The target is a bacterial DUF6602 domain-containing protein.

Target sequence: MNNYILDKLRADSIHLLHLSSNEEKVQHTGLRGRLRELLIDNILTPWLPPYVLSGTGTIIEAENLKRESTQDDIILFDKTLAPPILGSHNSKEGIFLFNSVLARIEVKSTVNRGYIKDFSATSLEISKLKFTVGPNFNANYFGAFNLFFAFKSDADLDNKNPNFELKRLVEVMKELNIDPLSGIISMVCILGKGFWKIGMKTDGITRTWQKLNSDEVADQITWFVGCVSNSCFNAHMQRQGRNPDNSLESGIGMYLDHPFTDIDINSL

Starting nanobody, numbered sequentially along the chain: QVQLVESGGALVQPGGSLRLSCAASGFDVGFNTMRWYRQAPGKEREWVAGMKGGGPKTSYEDSVKGRFTISRDDARNTVYLQMNSLKPEDTAVYYCNVDGPIDYWGQGTQVTVSS

Backbone model:
Amino acid sequence: MNNYILDKLRADSIHLLHLSSNEEKVQHTGLRGRLRELLIDNILTPWLPPYVLSGTGTIIEAENLKRESTQDDIILFDKTLAPPILGSHNSKEGIFLFNSVLARIEVKSTVNRGYIKDFSATSLEISKLKFTVGPNFNANYFGAFNLFFAFKSDADLDNKNPNFELKRLVEVMKELNIDPLSGIISMVCILGKGFWKIGMKTDGITRTWQKLNSDEVADQITWFVGCVSNSCFNAHMQRQGRNPDNSLESGIGMYLDHPFTDIDINSL
Amino acid sequence: QVQLVESGGALVQPGGSLRLSCAASGFDVGFNTMRWYRQAPGKEREWVAGMKGGGPKTSYEDSVKGRFTISRDDARNTVYLQMNSLKPEDTAVYYCNVDGPIDYWGQGTQVTVSS
């Protein structure tokens, strides 16, 4: 499907690739931080719903002050629910109440198995935070997405398994006793390797992993951002007791096709 | 806060029937996709049945189609699994599940089908 909205998102994705390539040429100790900033400023912010903001810092559980996060995470939160407690004027770092957190994105310049294991372990701990609703709110879509994004992989460029990265994620999840279909980890985008997400089979009820049907790096960014934006929109609507149609008649999802193939994780 | 409490698991003879209940709090069962899973000893947890939020659409794993029925009672905020024509292969801990960014689970209820 071609349309102006999708074409614009793809153009922004190509621009991000140019900017990130230029940063890699400079090769310095701040590369990961700069790549994270490029992702936020050039593609996430423009394409997220206007009530979704980004920051970094600590996520706390409202009732027990339990804390989980890393300094390198992008925290997407819904500003209509609760503002963050920012550390200082002009700081992006703060304390974020779990009830307002929609997603956590871990960003790496180059992924390796150790980073996947660390990400998976942190995601498991985030999944244990309690989502609490008050008596006057009907939060019918709760918890936060744990998302992984890397600009490169440490794997051989000639790896013949098109699902290698999902395979090693599933292996890590099993080592940590994480059900691969639990949703504890819901999207993994590794530029040059693929984009995989949790989705629904045609029944709209049964979870499955899905892979984007394109090997183009710009498409991997395009659908990662589109899926993140759409998930944040859906979470916002459902937390307010509104059940958005699967067609998503008013969100960015109405402009996105669904170029994904179901992946049987037992055949990886 | 979200809670799911399963009940109704029992020892039954092959060919028997059993109804499991999942009482929910902290969210509305009618607005959320609800699922039943089961886990037999030494096996991975497997999906059994589900009911889509916002409507009556249901889906079943092939081995239970025609024998198991998922339903919900919005007034009691409870989901049920009616299990008929039970087989020894249905022996497992049965878990209630609600869809979200991260799934939430109950503690499980033991179903044993044995002569």

Every structure and outcome here reflects how a model saw the interface, and none was measured in a lab.

The first step was F31Y/G50W, and the predicted call was much worse than the starting design, which served as the reference. In the binder's CDR1, F31 had rested against target N140 and G241, while G50 in CDR2 only grazed target I205. Both changes added bulk, but the variant could not be placed reliably, so the cause stayed unclear.

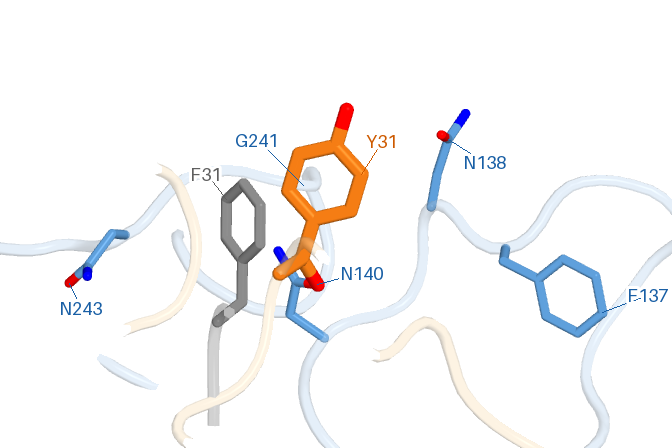
F31Y near target N140 and G241, with the old side chain gray, the new one orange and target residues blue. Here and below, any dashes link polar atoms that lie close in one sampled model; a bond that most other predictions lack is treated as absent in the text.

Variant F31S/G50V/P101Q was predicted to lower affinity sharply, and its binding mode was uncertain. P101 in CDR3 had lain along the target stretch from Y141 to F145. Replacing a rigid ring with a flexible polar chain may have loosened that fit, although the ring at binder position 31 went too.

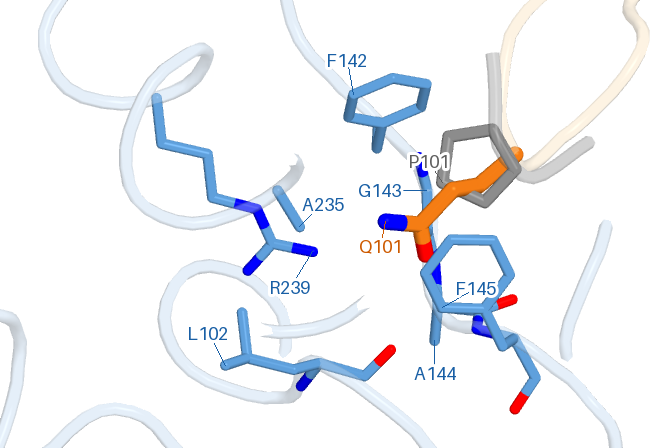
P101Q beside target F142, G143, A144 and F145.

With G26S/S59Y/G100T, the modelled complex formed far less readily. G26 in CDR1 had brushed target V133 and A139, S59 in CDR2 had hydrogen-bonded to target D203, and the backbone of G100 in CDR3 had bonded to target R207. No dependable structure emerged to show which change mattered.

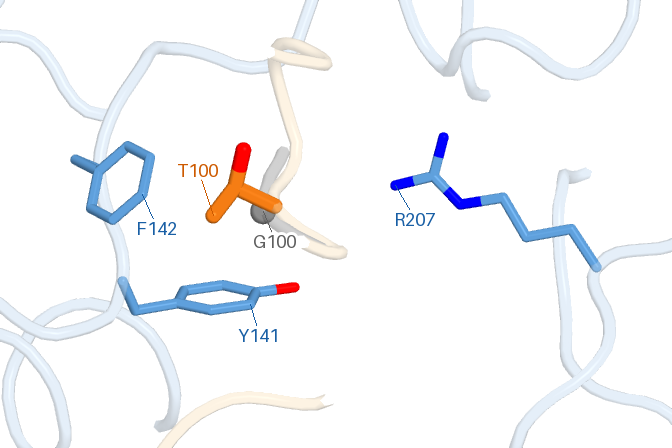
G100T near target Y141, F142 and R207, with the variant laid onto the earlier design's pose.

For F31Y/S59Y, the direction of predicted binding was downward, again without a trustworthy placement. One change added a hydroxyl to the ring facing target N140 and G241, and the other put a large ring where serine had bonded to target D203. Either could have been responsible.

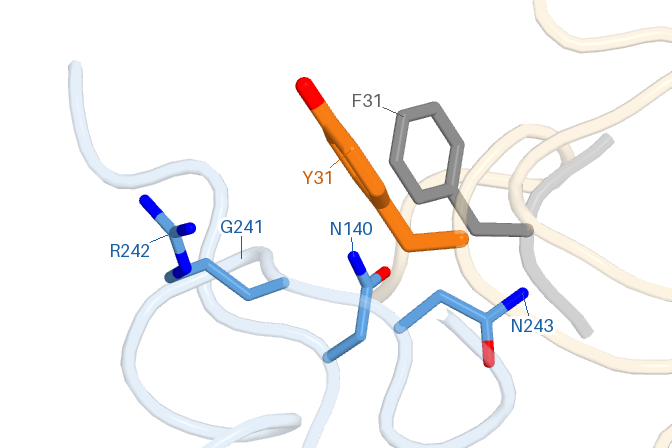
F31Y among target N140, G241, R242 and N243.

With G26R/G100L on the binder, computed affinity fell far below the reference. Both glycines, one near target A139 and the other at target R207, gave way to sizeable side chains. The model settled on no clear arrangement, so the starting design stayed in place.

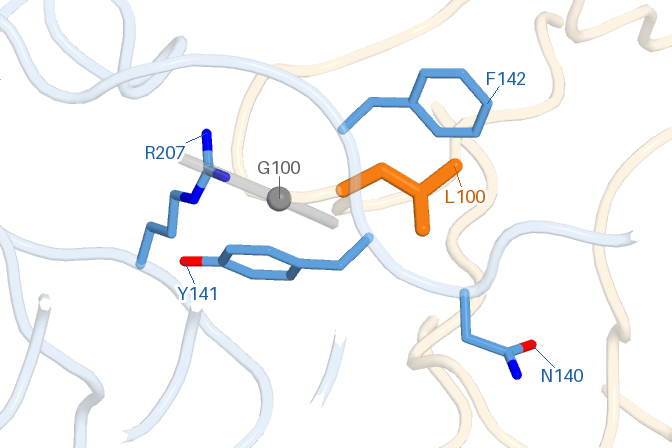
G100L near target Y141, F142 and R207.

The next change was G26S/T58I, and the predicted outcome was an improvement, making this the reference. S26 formed a backbone-to-backbone hydrogen bond with target A139, which glycine had only brushed. I58 in CDR2 touched target I205 as lightly as threonine had. Nearby, binder K57 gained a bond to the backbone of target T202, and S59 lost its bond to target D203. The new pairing at position 26 was a plausible contributor, though it was not isolated.

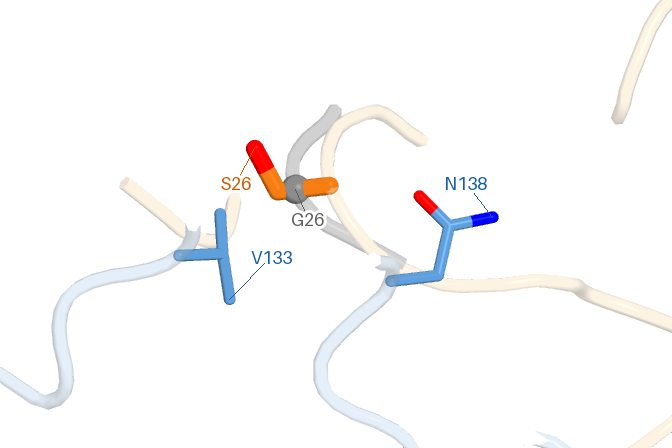
G26S near target V133 and N138.

For K57D/Y104E, the predicted call was much worse, with no reliable structure. K57 had bonded to the backbone of target T202 and D203, and Y104 in CDR3 had leaned on target F142. An aspartate could plausibly be repelled by target D203, and a glutamate is a poor substitute for an aromatic ring.

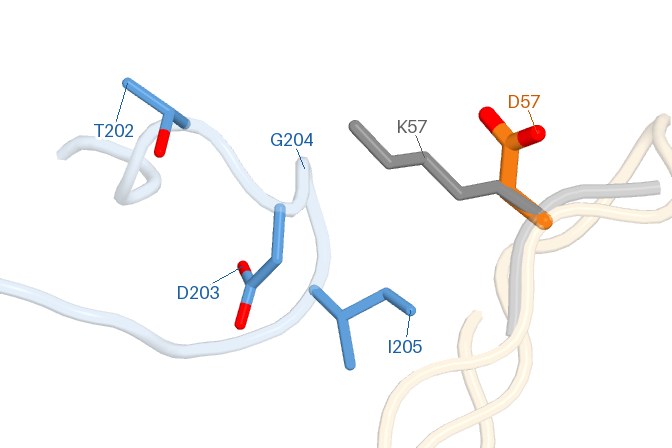
K57D beside target T202 and D203, with the variant laid onto the earlier design's pose.

Variant D28T/F31W/G100S was predicted to enhance affinity and became the reference. In CDR1, T28 kept a hydrogen bond to target N138 but gave up aspartate's bonds to N140. W31 still met target N140 and G241, and its larger ring also reached N243 and P244. S100 traded glycine's bond to target R207 for backbone pairing with target F142 and G143, while binder P101 picked up a bond to R207. Broader ring contact and backbone pairing may both have helped.

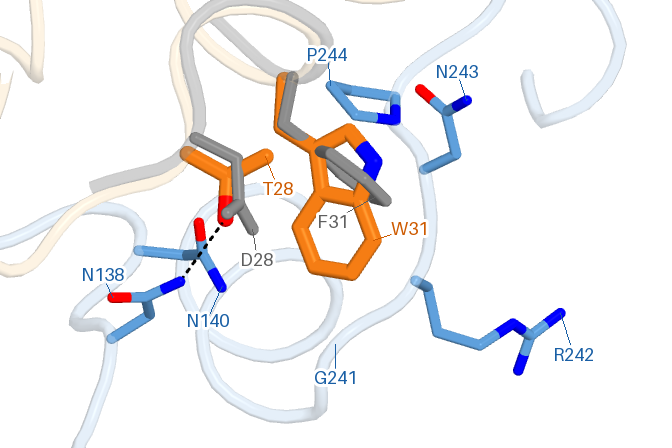
F31W and D28T with target N138, N140, G241, N243 and P244.

Upon Y104W, the modelled complex formed less readily. Tryptophan sat against target F142 just as tyrosine had, so the contacts did not explain the decline. The change was not kept.

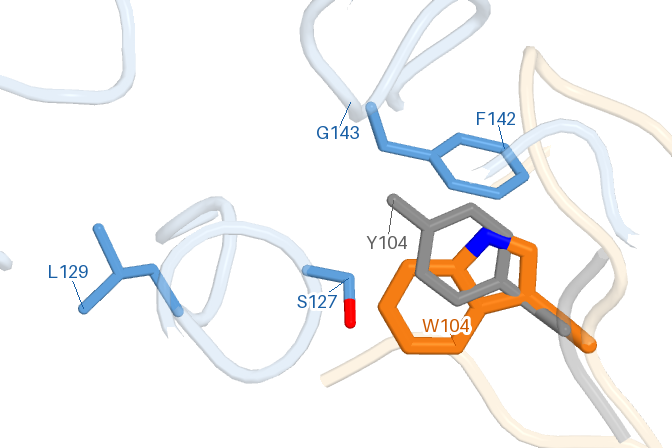
Y104W near target S127, L129 and F142.

For T33P/I102K, predicted binding moved downward. T33 in CDR1 had rested on target I205, whereas proline only skimmed target M200 and G204. K102 in CDR3 met the same target residues as isoleucine, S127, G183 and I184, but brought a charge to a partly nonpolar spot. Either effect might have outweighed the contacts gained elsewhere.

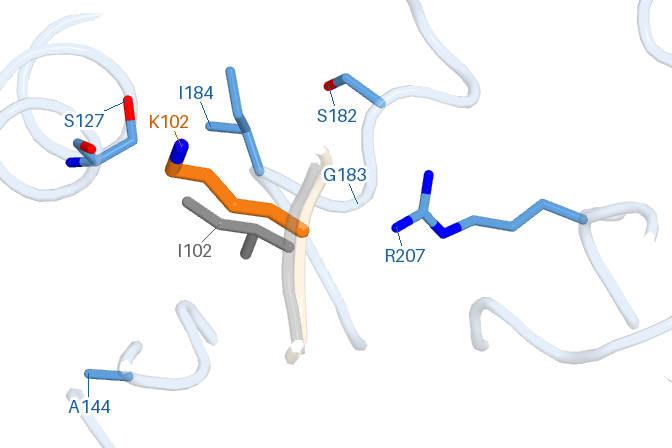
I102K among target S127, G183 and I184.

With S100L on the binder, computed affinity rose above the reference, and the change was carried forward. Leucine lay against both target Y141 and F142, keeping the backbone bond to G143 but not the one to F142. Binder V2 switched from target F142 to Y141, and S26 moved its bonding from target A139 to N138. This lone change suggested that the aromatic pair welcomed a nonpolar partner. Leucine had also appeared in G26R/G100L, so that loss probably reflected the arginine or the different background.

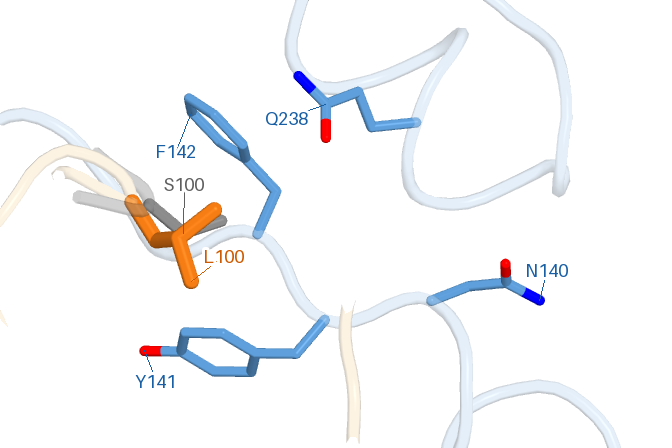
S100L beside target Y141 and F142.

The following step made S26R/L100R, and the predicted outcome was a steep decline. R26 lost serine's bonds to target N138 and Y141, reaching V133, G134 and A139 instead. R100 still touched target Y141 and F142 and added N140, but binder W31 and N32 let go of target Q238. The long charged chains found contacts, yet seemed to disturb the surrounding fit.

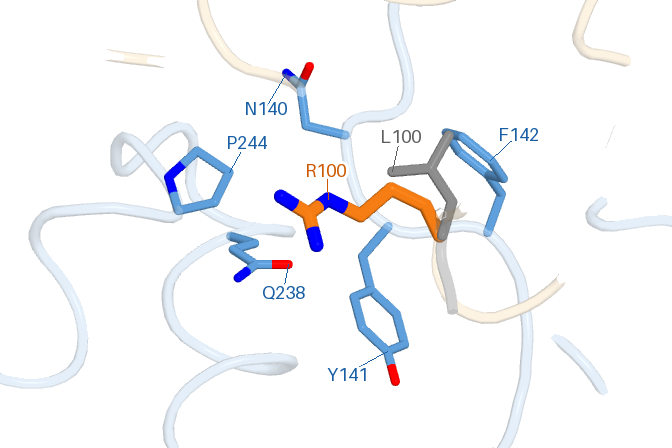
L100R near target N140, Y141, F142 and Q238.

For S26D, the predicted call was much worse. Serine had paired its backbone with target N138 and Y141, and its hydroxyl had bonded to the backbone of N138. Aspartate lost all of this and only grazed target F137 and Y141. A carboxylate cannot donate a hydrogen bond as a hydroxyl can, and the site appeared to prefer something small and neutral.

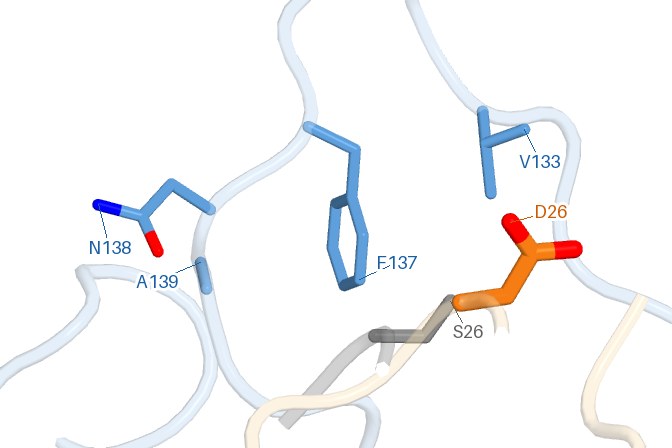
S26D near target F137, N138 and A139.

Variant F27I/T33I was predicted to lower affinity. Position 27 in CDR1 stayed at the fringe near target Y141, while I33 kept target I205 and added M200. Binder T28 and W31 gained contact with target N140, but S26 lost its bonds to target N138 and W31 left Q238. The shift in CDR1 may have cost more than the added nonpolar contact returned.

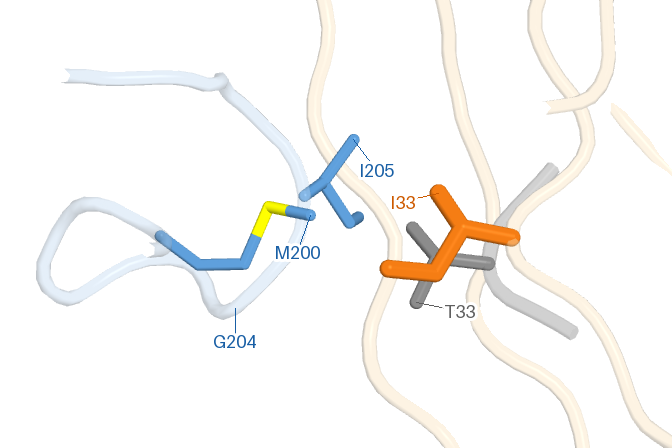
T33I beside target M200, G204 and I205.

With G54L/L100S, the modelled complex formed far less readily. In CDR2, L54 merely brushed target P244, much as glycine had brushed D245. S100 kept target F142 and G143 but lost Y141, and binder S26 again lost its bonds to target N138. This agreed with the earlier preference for leucine at position 100, though G54L may have deepened the drop.

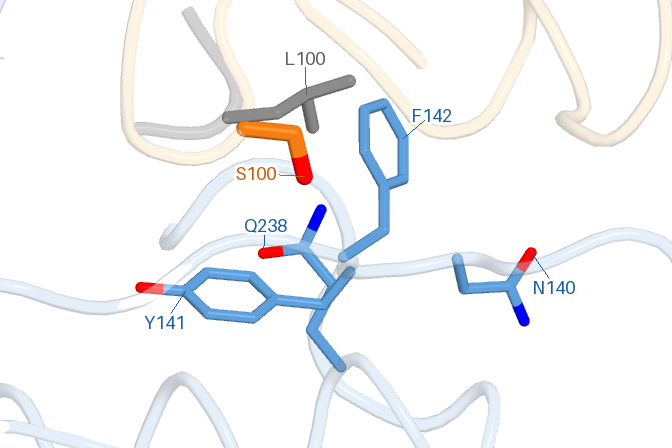
L100S near target Y141 and F142.

For R35Q/K52R/L100F, predicted binding went sharply downward. R35 in CDR1 had lain against target I205 and bonded to its backbone, despite the like charge of target R207 nearby. K52 in CDR2 had only skirted target G204 and I205, and L100 had fitted against target Y141 and F142. Without a credible placement, the loss could not be assigned to any one change.

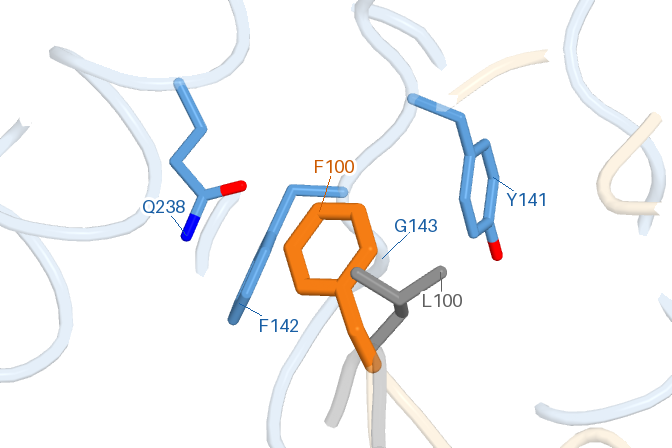
L100F near target Y141, F142 and G143, with the variant laid onto the earlier design's pose.

The best design was therefore the reference from the S100L step, carrying G26S/D28T/F31W/T58I/G100L relative to the start. It was predicted to bind far better than the starting nanobody, and its interface was modelled with confidence.

Final sequence: QVQLVESGGALVQPGGSLRLSCAASSFTVGWNTMRWYRQAPGKEREWVAGMKGGGPKISYEDSVKGRFTISRDDARNTVYLQMNSLKPEDTAVYYCNVDLPIDYWGQGTQVTVSS

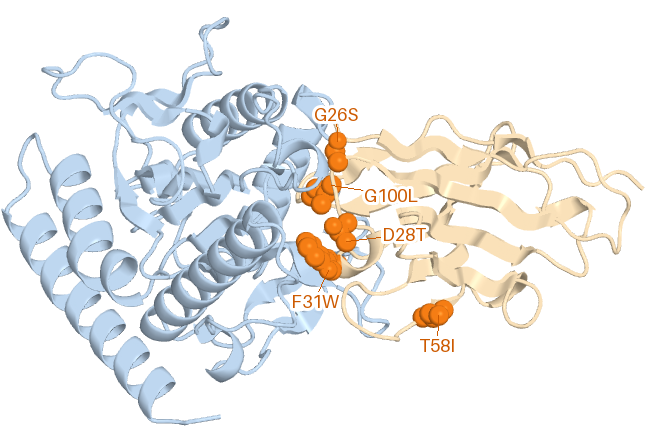
The whole final complex, with the target pale blue, the binder pale orange and side chains that differ from the start as orange spheres.

Overall, the predictions favored a binder that gripped the target loop from N138 to G143 through both backbone pairing and nonpolar contact. The clearest preferences, each supported by a single change, were serine at binder position 26 for bonding to target N138 and Y141, leucine at 100 against target Y141 and F142, and tyrosine at 104, which ended up hydrogen-bonded to target Y141. Tryptophan at binder position 31, covering target Q238 and G241 to P244, was favored only as part of a group.

The favored design also kept binder P101 along target F142 to F145 and a nonpolar I102 at target S127 and I184. The acidic binder residues D99 and D103 formed salt bridges with target R207, though neither was ever varied. Binder T33, R35 and framework W47 met target I205, and K57 bonded to the backbone of target T202 and D203.

The predictions argued most directly against aspartate at binder position 26, tryptophan at 104 and a return to serine at 100. They also disfavored variants with new charges at 57, 100, 102 or 104, arginine at 26, or tyrosine at 31 or 59, but those changes always came with others and remained suspects only.